Fitting a minibinder to a sheet of mixed chemistry

How do you grip a surface where oily side chains sit right beside charged ones? The target here, a YbjN domain-containing protein from an unclassified Nostoc, offers strands and loops that mix leucine, methionine and aromatic rings with acids and bases. A partner has to cover the nonpolar parts without stranding the polar groups it takes away from water.

The target sequence: MSRQSFDILSNFFKEENWEYLRQDNEPILHMGFEGKNGRWSCYAKVRELEQQCAFYSICPITVPNNRYLAMAEFLTRANYSLIVGNFEMNMDDGKIYYKTSLDFEGDRLSLMLIKQLVYSNVEIMDRYLPGIEVVASSEILPREAIAKVEAVA

The starting binder, 89 residues long: GIKYKVSQKGKALKVRVAADELVLLVEITKKGVFMSGVTSLDKEEAKELLEEILEELEEIVEEYNEENGEDFELDVDLDDALKAVAKLR

Predicted structure:
Amino acid sequence: MSRQSFDILSNFFKEENWEYLRQDNEPILHMGFEGKNGRWSCYAKVRELEQQCAFYSICPITVPNNRYLAMAEFLTRANYSLIVGNFEMNMDDGKIYYKTSLDFEGDRLSLMLIKQLVYSNVEIMDRYLPGIEVVASSEILPREAIAKVEAVA
Amino acid sequence: GIKYKVSQKGKALKVRVAADELVLLVEITKKGVFMSGVTSLDKEEAKELLEEILEELEEIVEEYNEENGEDFELDVDLDDALKAVAKLR
């Protein structure tokens, strides 16, 4: 019973034929994803007491220190346009995450909710990955990079 | 101990490794080696564990090559592995 929501999460990934590993003694699953614009690792976690579920995509690009502020602007502009989830950057090491999460307290965690949590996440990372790449690797203005990414449907 | 799963998709060898509080996904192709991982360990603990993982990965790949007639090359160092690992949120 203390792992009811985690078992539902595990079942989702089995039914979707994702290859994953469970982190020992933790309600956390790890997997890879290959999109159109790159490949990256992801993890899903459940907090049973809080009735929360989260999915993280880890951007495969580490931001060089001299581009942190430009990247922060790019990600802030991207987040302004996004309803489901958000980008996060660790300003100490240049790692970027995309997080989707939900609180299902007082309700049930469903496979359809997990499906949206996971696939919206990876689709958004895939969409913005080219912009993250060019901001990290060039002197492009963040305003120009975001305009190019968001002009593509 | 170090637990792992090995699979091959086309010409890509995938190795997933879990050891304590560190998970590393590795994909070896003709174009190079992709690595991505997550840990709650601090930097020094992660570095020590990654040294062990890389040694084990070399053995896993060599054994896979021998058993399957393949020639995958794990051409990465500790700095590459450390850069590939993010903090668990």

Every structure and every effect on binding described here comes from computation, with no experiment behind it. Each mutant is built on the current lead, the best design so far, and compared with it.

Q: Does A18→M in the binder undermine what the starting design already does well?

A: No, it is predicted to build on it. On the binder's second strand, A18 touches only target L21. Methionine keeps that contact and extends along the same loop to Q23 and D24, so the gain plausibly comes from a long, flexible side chain covering more surface. Elsewhere, binder K14 gains a salt bridge to target E19, while binder L25 leaves target S41. This mutant becomes the current lead.

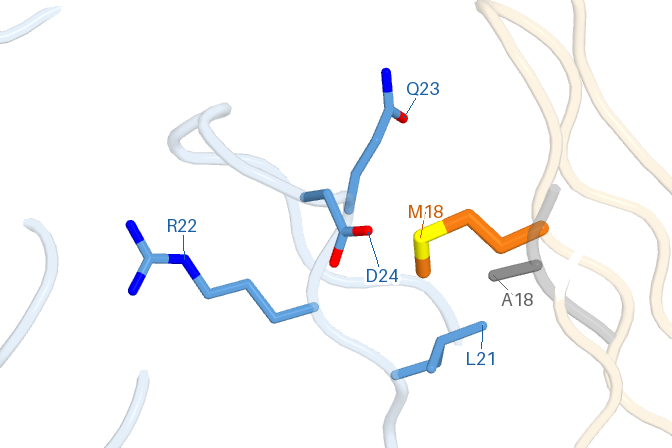
A18→M beside target L21, R22, Q23 and D24, with the old side chain gray, the new one orange and target residues blue. Throughout, dashed lines are the polar contacts of just the one model drawn; the discussion ignores those that don't recur across predictions.

Q: Does K3→R weaken the interaction with the target?

A: No, the modelled interaction is essentially unaffected. Lysine on the binder's first strand forms a salt bridge with target D24, and arginine does the same. Either positive group seems adequate, and the lead keeps K3.

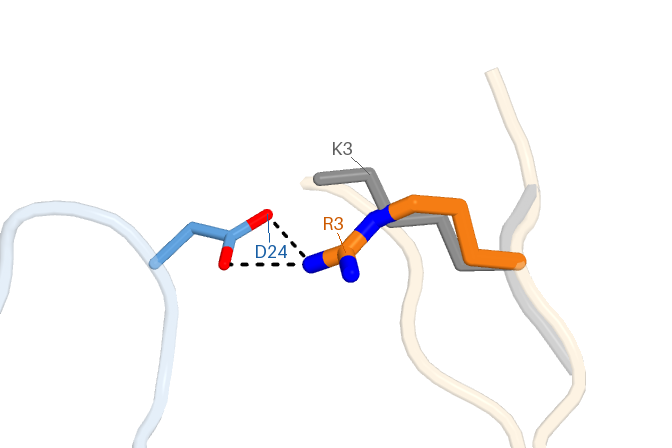
K3→R beside target D24.

Q: With S36→K and R89→Y together, which way does binding move?

A: Predicted binding drops steeply, and the mutant has no reliable docked arrangement. In the lead, binder S36 on strand 4 hydrogen-bonds to target S41. R89, the binder's last residue, makes backbone hydrogen bonds to target Y43 and K45, lies against Y56 and Y97, and pairs with E88. Lysine may be too long for the first site, and tyrosine cannot form a salt bridge at the second, but their effects cannot be separated. Neither is kept.

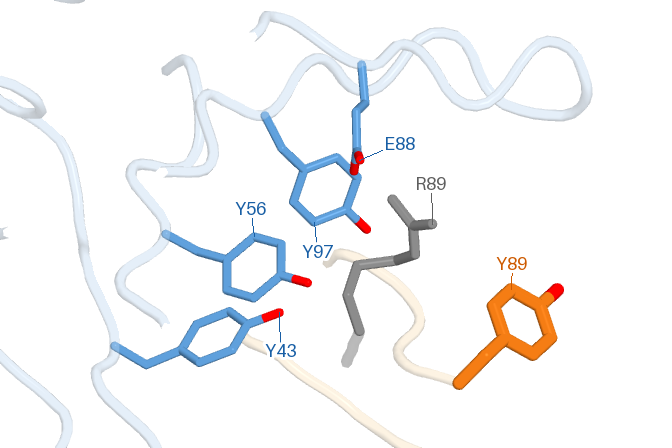
R89→Y overlaid on the lead's pose, with target Y43, Y56, E88 and Y97.

Q: Is the E27→V mutant likely to gain or lose affinity?

A: It is predicted to lose a great deal. E27, on binder strand 3, forms a salt bridge with target R39, whereas the short, uncharged valine finds no lasting contact. The arginine apparently needs its counter-charge, and a new backbone hydrogen bond between binder S36 and target S41 does not compensate. E27 stays.

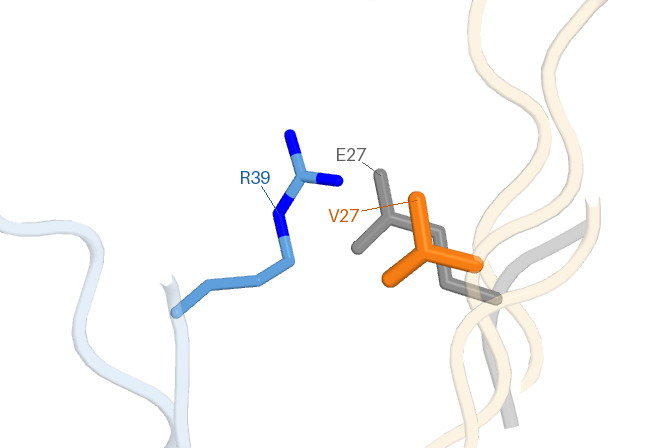
E27→V beside target R39.

Q: Does F34→Y undercut the current lead's strengths?

A: Yes, predicted binding is weaker. F34, on binder strand 4, rests against target R39 and W40. Tyrosine holds on to R39 but loses W40, although binder S36 gains a backbone hydrogen bond to target S41. The added hydroxyl may be awkward to accommodate here, shifting the ring off the tryptophan. The lead retains phenylalanine.

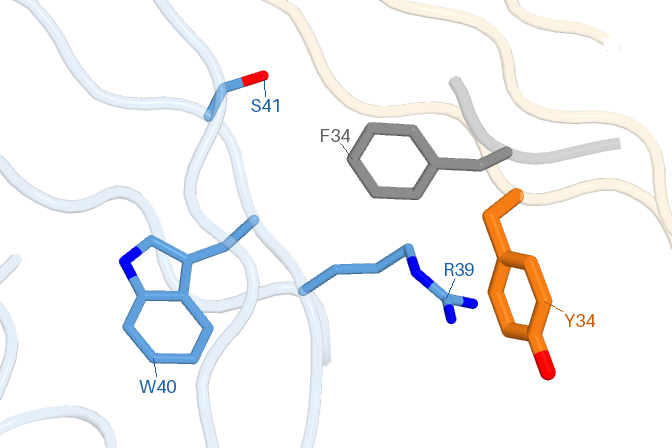
F34→Y with target R39, W40 and S41.

Q: Does K83→D loosen the binder's hold?

A: No, the computed hold is about the same. K83, in the binder's second helix, makes backbone hydrogen bonds to target T62 and K95. Aspartate preserves both and adds a hydrogen bond and some packing with T62, to no net benefit. That even a charge reversal passes unnoticed suggests the side chain matters little. The lead is unchanged.

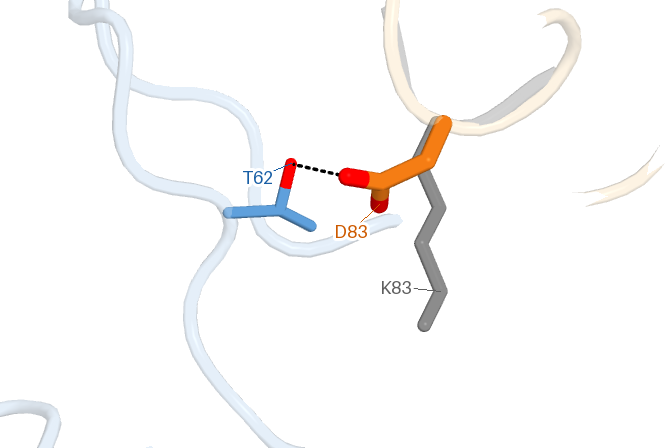
K83→D beside target T62.

Q: In which direction, if any, does G37→Y shift binding?

A: Sharply downward, in the prediction. G37, on binder strand 4, only grazes target S41 and I58, and tyrosine makes no persistent target contact. Binder V38 gains a contact with target H30, but binder K83 loses its backbone hydrogen bond to target K95. These changes hardly explain so large a drop; perhaps the bulky ring disturbs the binder's own packing. The substitution is discarded.

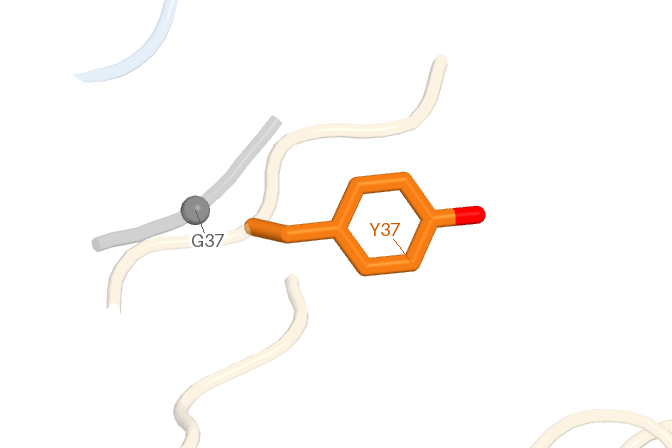
G37→Y, with no target residue near enough to be drawn.

Q: Should we expect K14→E to raise or lower affinity?

A: Expect much lower affinity. K14, on binder strand 2, forms a salt bridge with target E19, so glutamate replaces an attraction with two neighbouring negative charges. Repulsion is the likely cost. Binder K9 picks up a salt bridge to E19 without rescuing the mutant, and binder L25 loses contact with target M31. K14 remains.

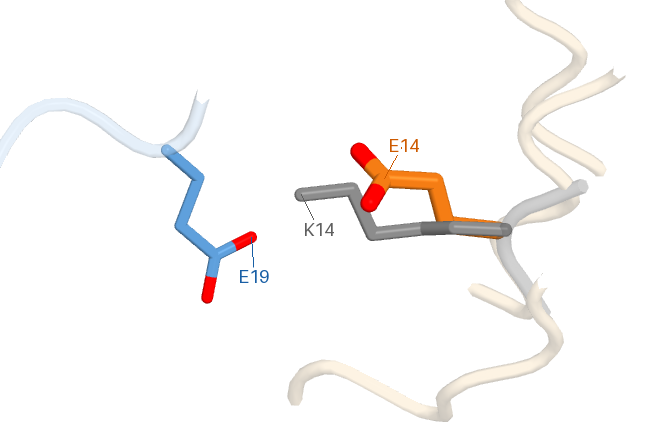
K14→E beside target E19.

Q: Does F34→E compromise what the lead has achieved?

A: Yes, predicted binding suffers badly, and no trustworthy pose emerges. Glutamate might seem a natural partner for target R39, but it gives up the broad ring that covers both R39 and W40. Together with the tyrosine result, this suggests that position 34 needs a nonpolar face. The lead stands.

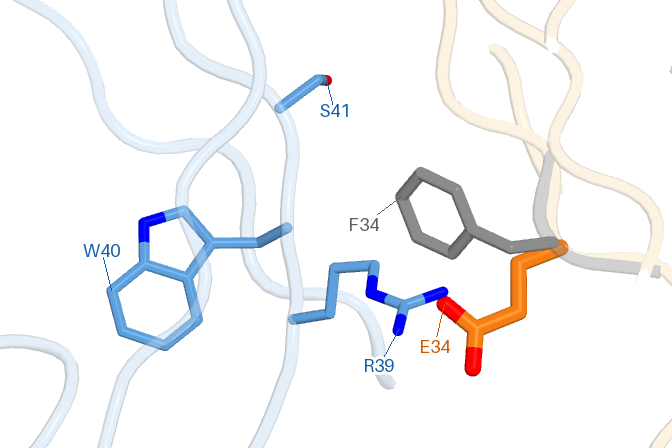
F34→E overlaid on the lead's pose, with target R39, W40 and S41.

Q: Does R16→F weaken the interaction?

A: No, the modelled interaction tightens. R16, on binder strand 2, forms a salt bridge with target E19, hydrogen-bonds to the backbone of Y20 and touches L21. Phenylalanine trades those polar bonds for packing against target E19, L21 and M31. Binder K14 also loses its bridge to E19, and binder L25 its contact with M31. Burying the leucine and methionine under a ring appears to outweigh all of this, perhaps because water competes for exposed salt bridges. F16 joins M18 in the new lead.

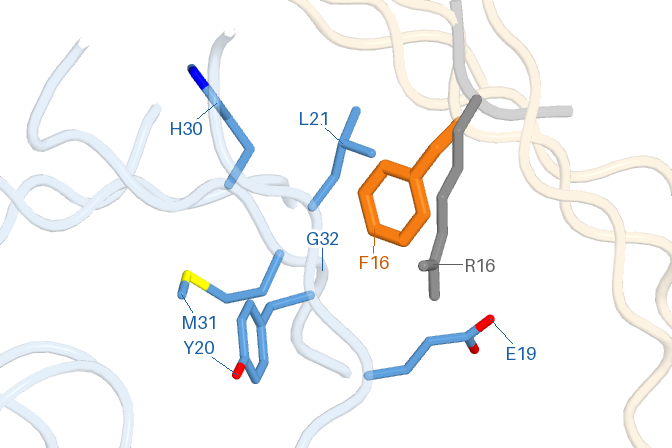
R16→F among target E19, Y20, L21, H30, M31 and G32.

Q: Does K83→H move binding up or down?

A: Neither, by the prediction. Histidine makes the same backbone hydrogen bond to target K95 as lysine does. As with aspartate, this helix position seems indifferent to its side chain, so the lead keeps K83.

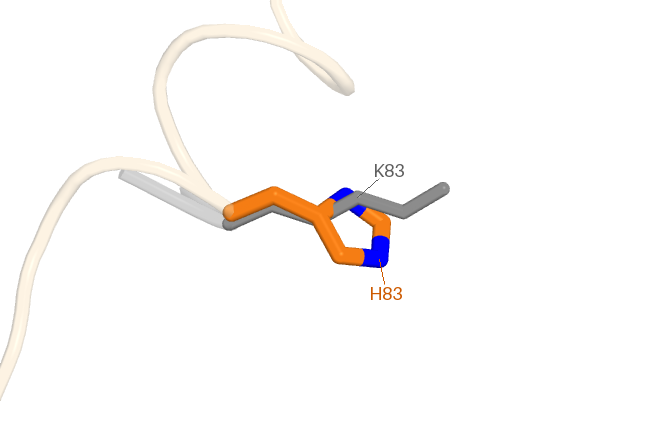
K83→H, with no target residue close enough to appear.

Q: Is a mutant carrying M18→F and R89→P likely to gain or lose affinity?

A: It is expected to lose heavily. At binder position 18, phenylalanine still meets target Q23 and D24 but exchanges L21 for R22. At the binder's tail, proline touches target Y43, Y56 and Y97, yet the backbone hydrogen bonds to Y43 and K45 and the salt bridge to E88 are gone. Proline has neither an amide hydrogen nor a charge to offer. Binder S36 gains a hydrogen bond to the backbone of target S41, while binder D20 ends up near the like-charged target D24. Either substitution could be responsible, and both are dropped.

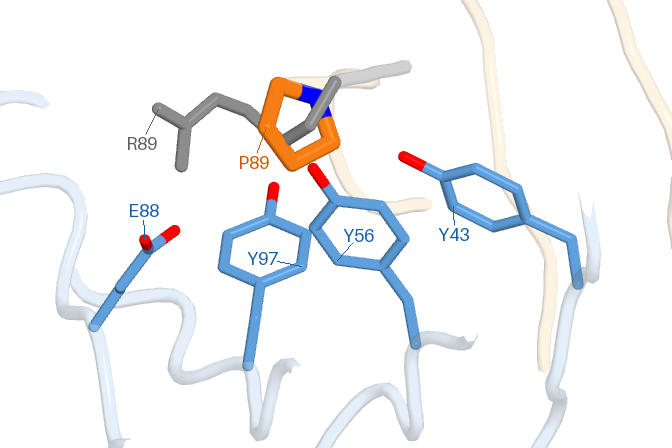
R89→P with target Y43, Y56, E88 and Y97.

Q: Does F16→Y undermine the current lead?

A: No, it keeps pace in the model. Tyrosine preserves the packing against target E19, L21 and M31 and adds hydrogen bonds to the backbone of E19 and G32. Those bonds may merely repay the cost of taking the hydroxyl out of water, leaving the ring to do the work. F16 stays.

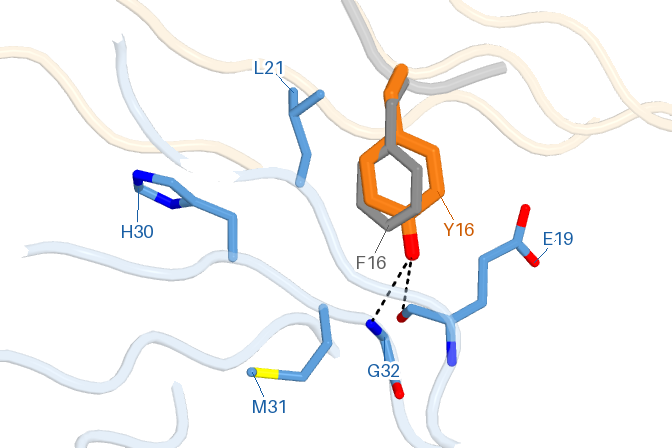
F16→Y among target E19, L21, H30, M31 and G32.

Q: Do G37→A and A84→S together weaken the interaction?

A: No, it is predicted to strengthen. Alanine at binder position 37 has no stable target contact, and serine at 84, in helix 2, just brushes target K95, as alanine did. The changes lie elsewhere: binder F16 gains target Y20, binder V38 moves from target I58 to H30, binder A86 picks up I58, and binder K83 loses its backbone bond to target K95. Alanine may steady strand 4 without tyrosine's bulk, but the contacts give no clear explanation and neither substitution can be credited alone. Both enter the lead.

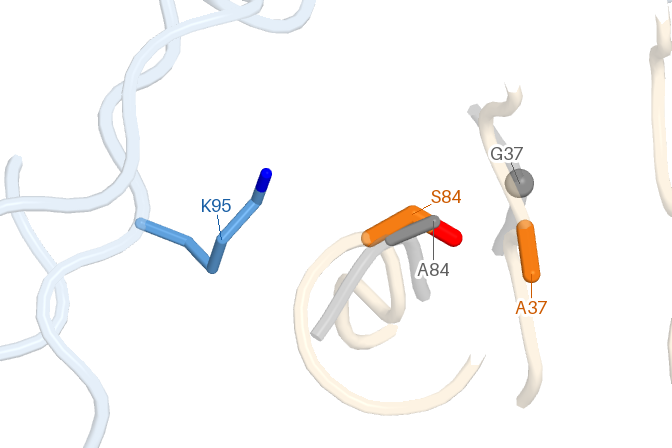
G37→A and A84→S, with target K95.

Q: Which way does binding go with V23→S and A86→F?

A: Far downward, according to the calculation. On binder strand 3, serine keeps valine's contact with target H30 and adds a hydrogen bond. On strand 5, phenylalanine meets the same target I58, K95 and Y97 as alanine. Binder K83 and V85 gain backbone bonds to target K95, but binder K3, K5 and F16 lose contacts with target D24, Y20 and H30, respectively. The larger ring might tilt the binder, or serine might be a poor replacement for nonpolar valine. The pair is not adopted.

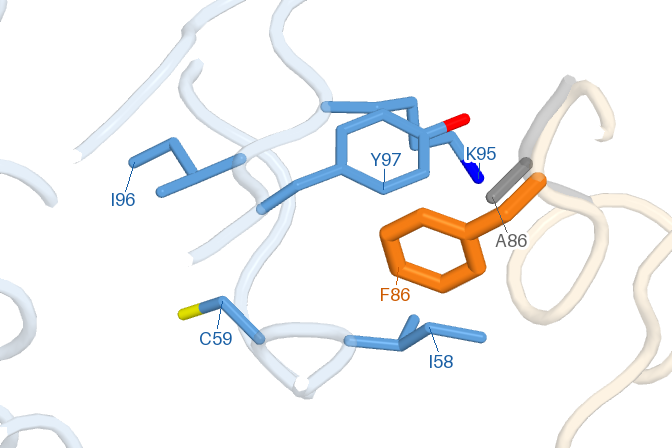
A86→F with target I58, C59, K95, I96 and Y97.

Q: Are F34→Y and A86→L together likely to add or cost affinity?

A: They are predicted to cost a lot, leaving no dependable pose. In the lead, binder F34 covers target R39 and W40, and binder A86 sits against target I58, K95 and Y97. F34→Y was already unfavorable alone in an earlier lead. Leucine may add crowding at position 86, though it is never tested by itself. Neither substitution is kept.

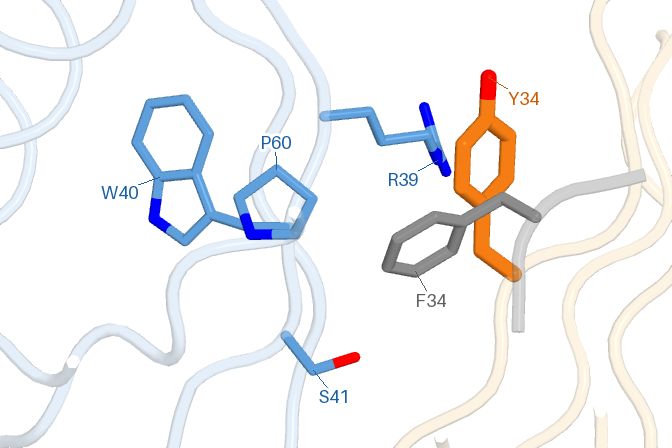
F34→Y with target R39, W40, S41 and P60.

The best design overall carries R16→F, A18→M, G37→A and A84→S. It is predicted to bind far better than the start, with a confidently modelled interface.

Its sequence: GIKYKVSQKGKALKVFVMADELVLLVEITKKGVFMSAVTSLDKEEAKELLEEILEELEEIVEEYNEENGEDFELDVDLDDALKSVAKLR

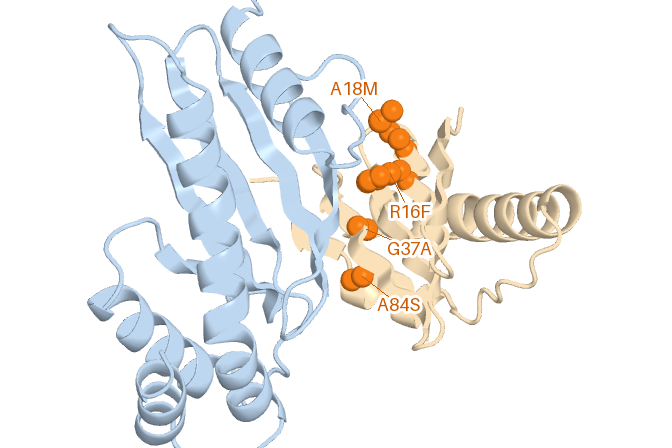
The final complex, with the target pale blue, the binder pale orange and side chains that differ from the start as orange spheres.

So what does this target want? The predictions favor broad nonpolar cover around target L21 and M31, supplied by an aromatic ring at binder position 16 and methionine at 18. They also favor phenylalanine at binder 34 against target R39 and W40, where tyrosine and glutamate both do worse. Charge is best placed with care: an acid at binder 27 for target R39, either lysine or arginine at 3 for target D24, and no acid at 14 beside target E19.

At the other end, the modelled interface rests on backbone hydrogen bonds from binder K87 and R89, packing by A86 and L88, and the bridge from R89 to target E88. Binder V23 and V38 cover target H30, and binder S36 bonds to target S41. Keeping V23, S36, A86 and R89 is the cautious choice, though the evidence comes only from paired substitutions. The predictions also favor keeping position 37 small and avoiding a bulky ring there, while position 83 accepts every side chain tried.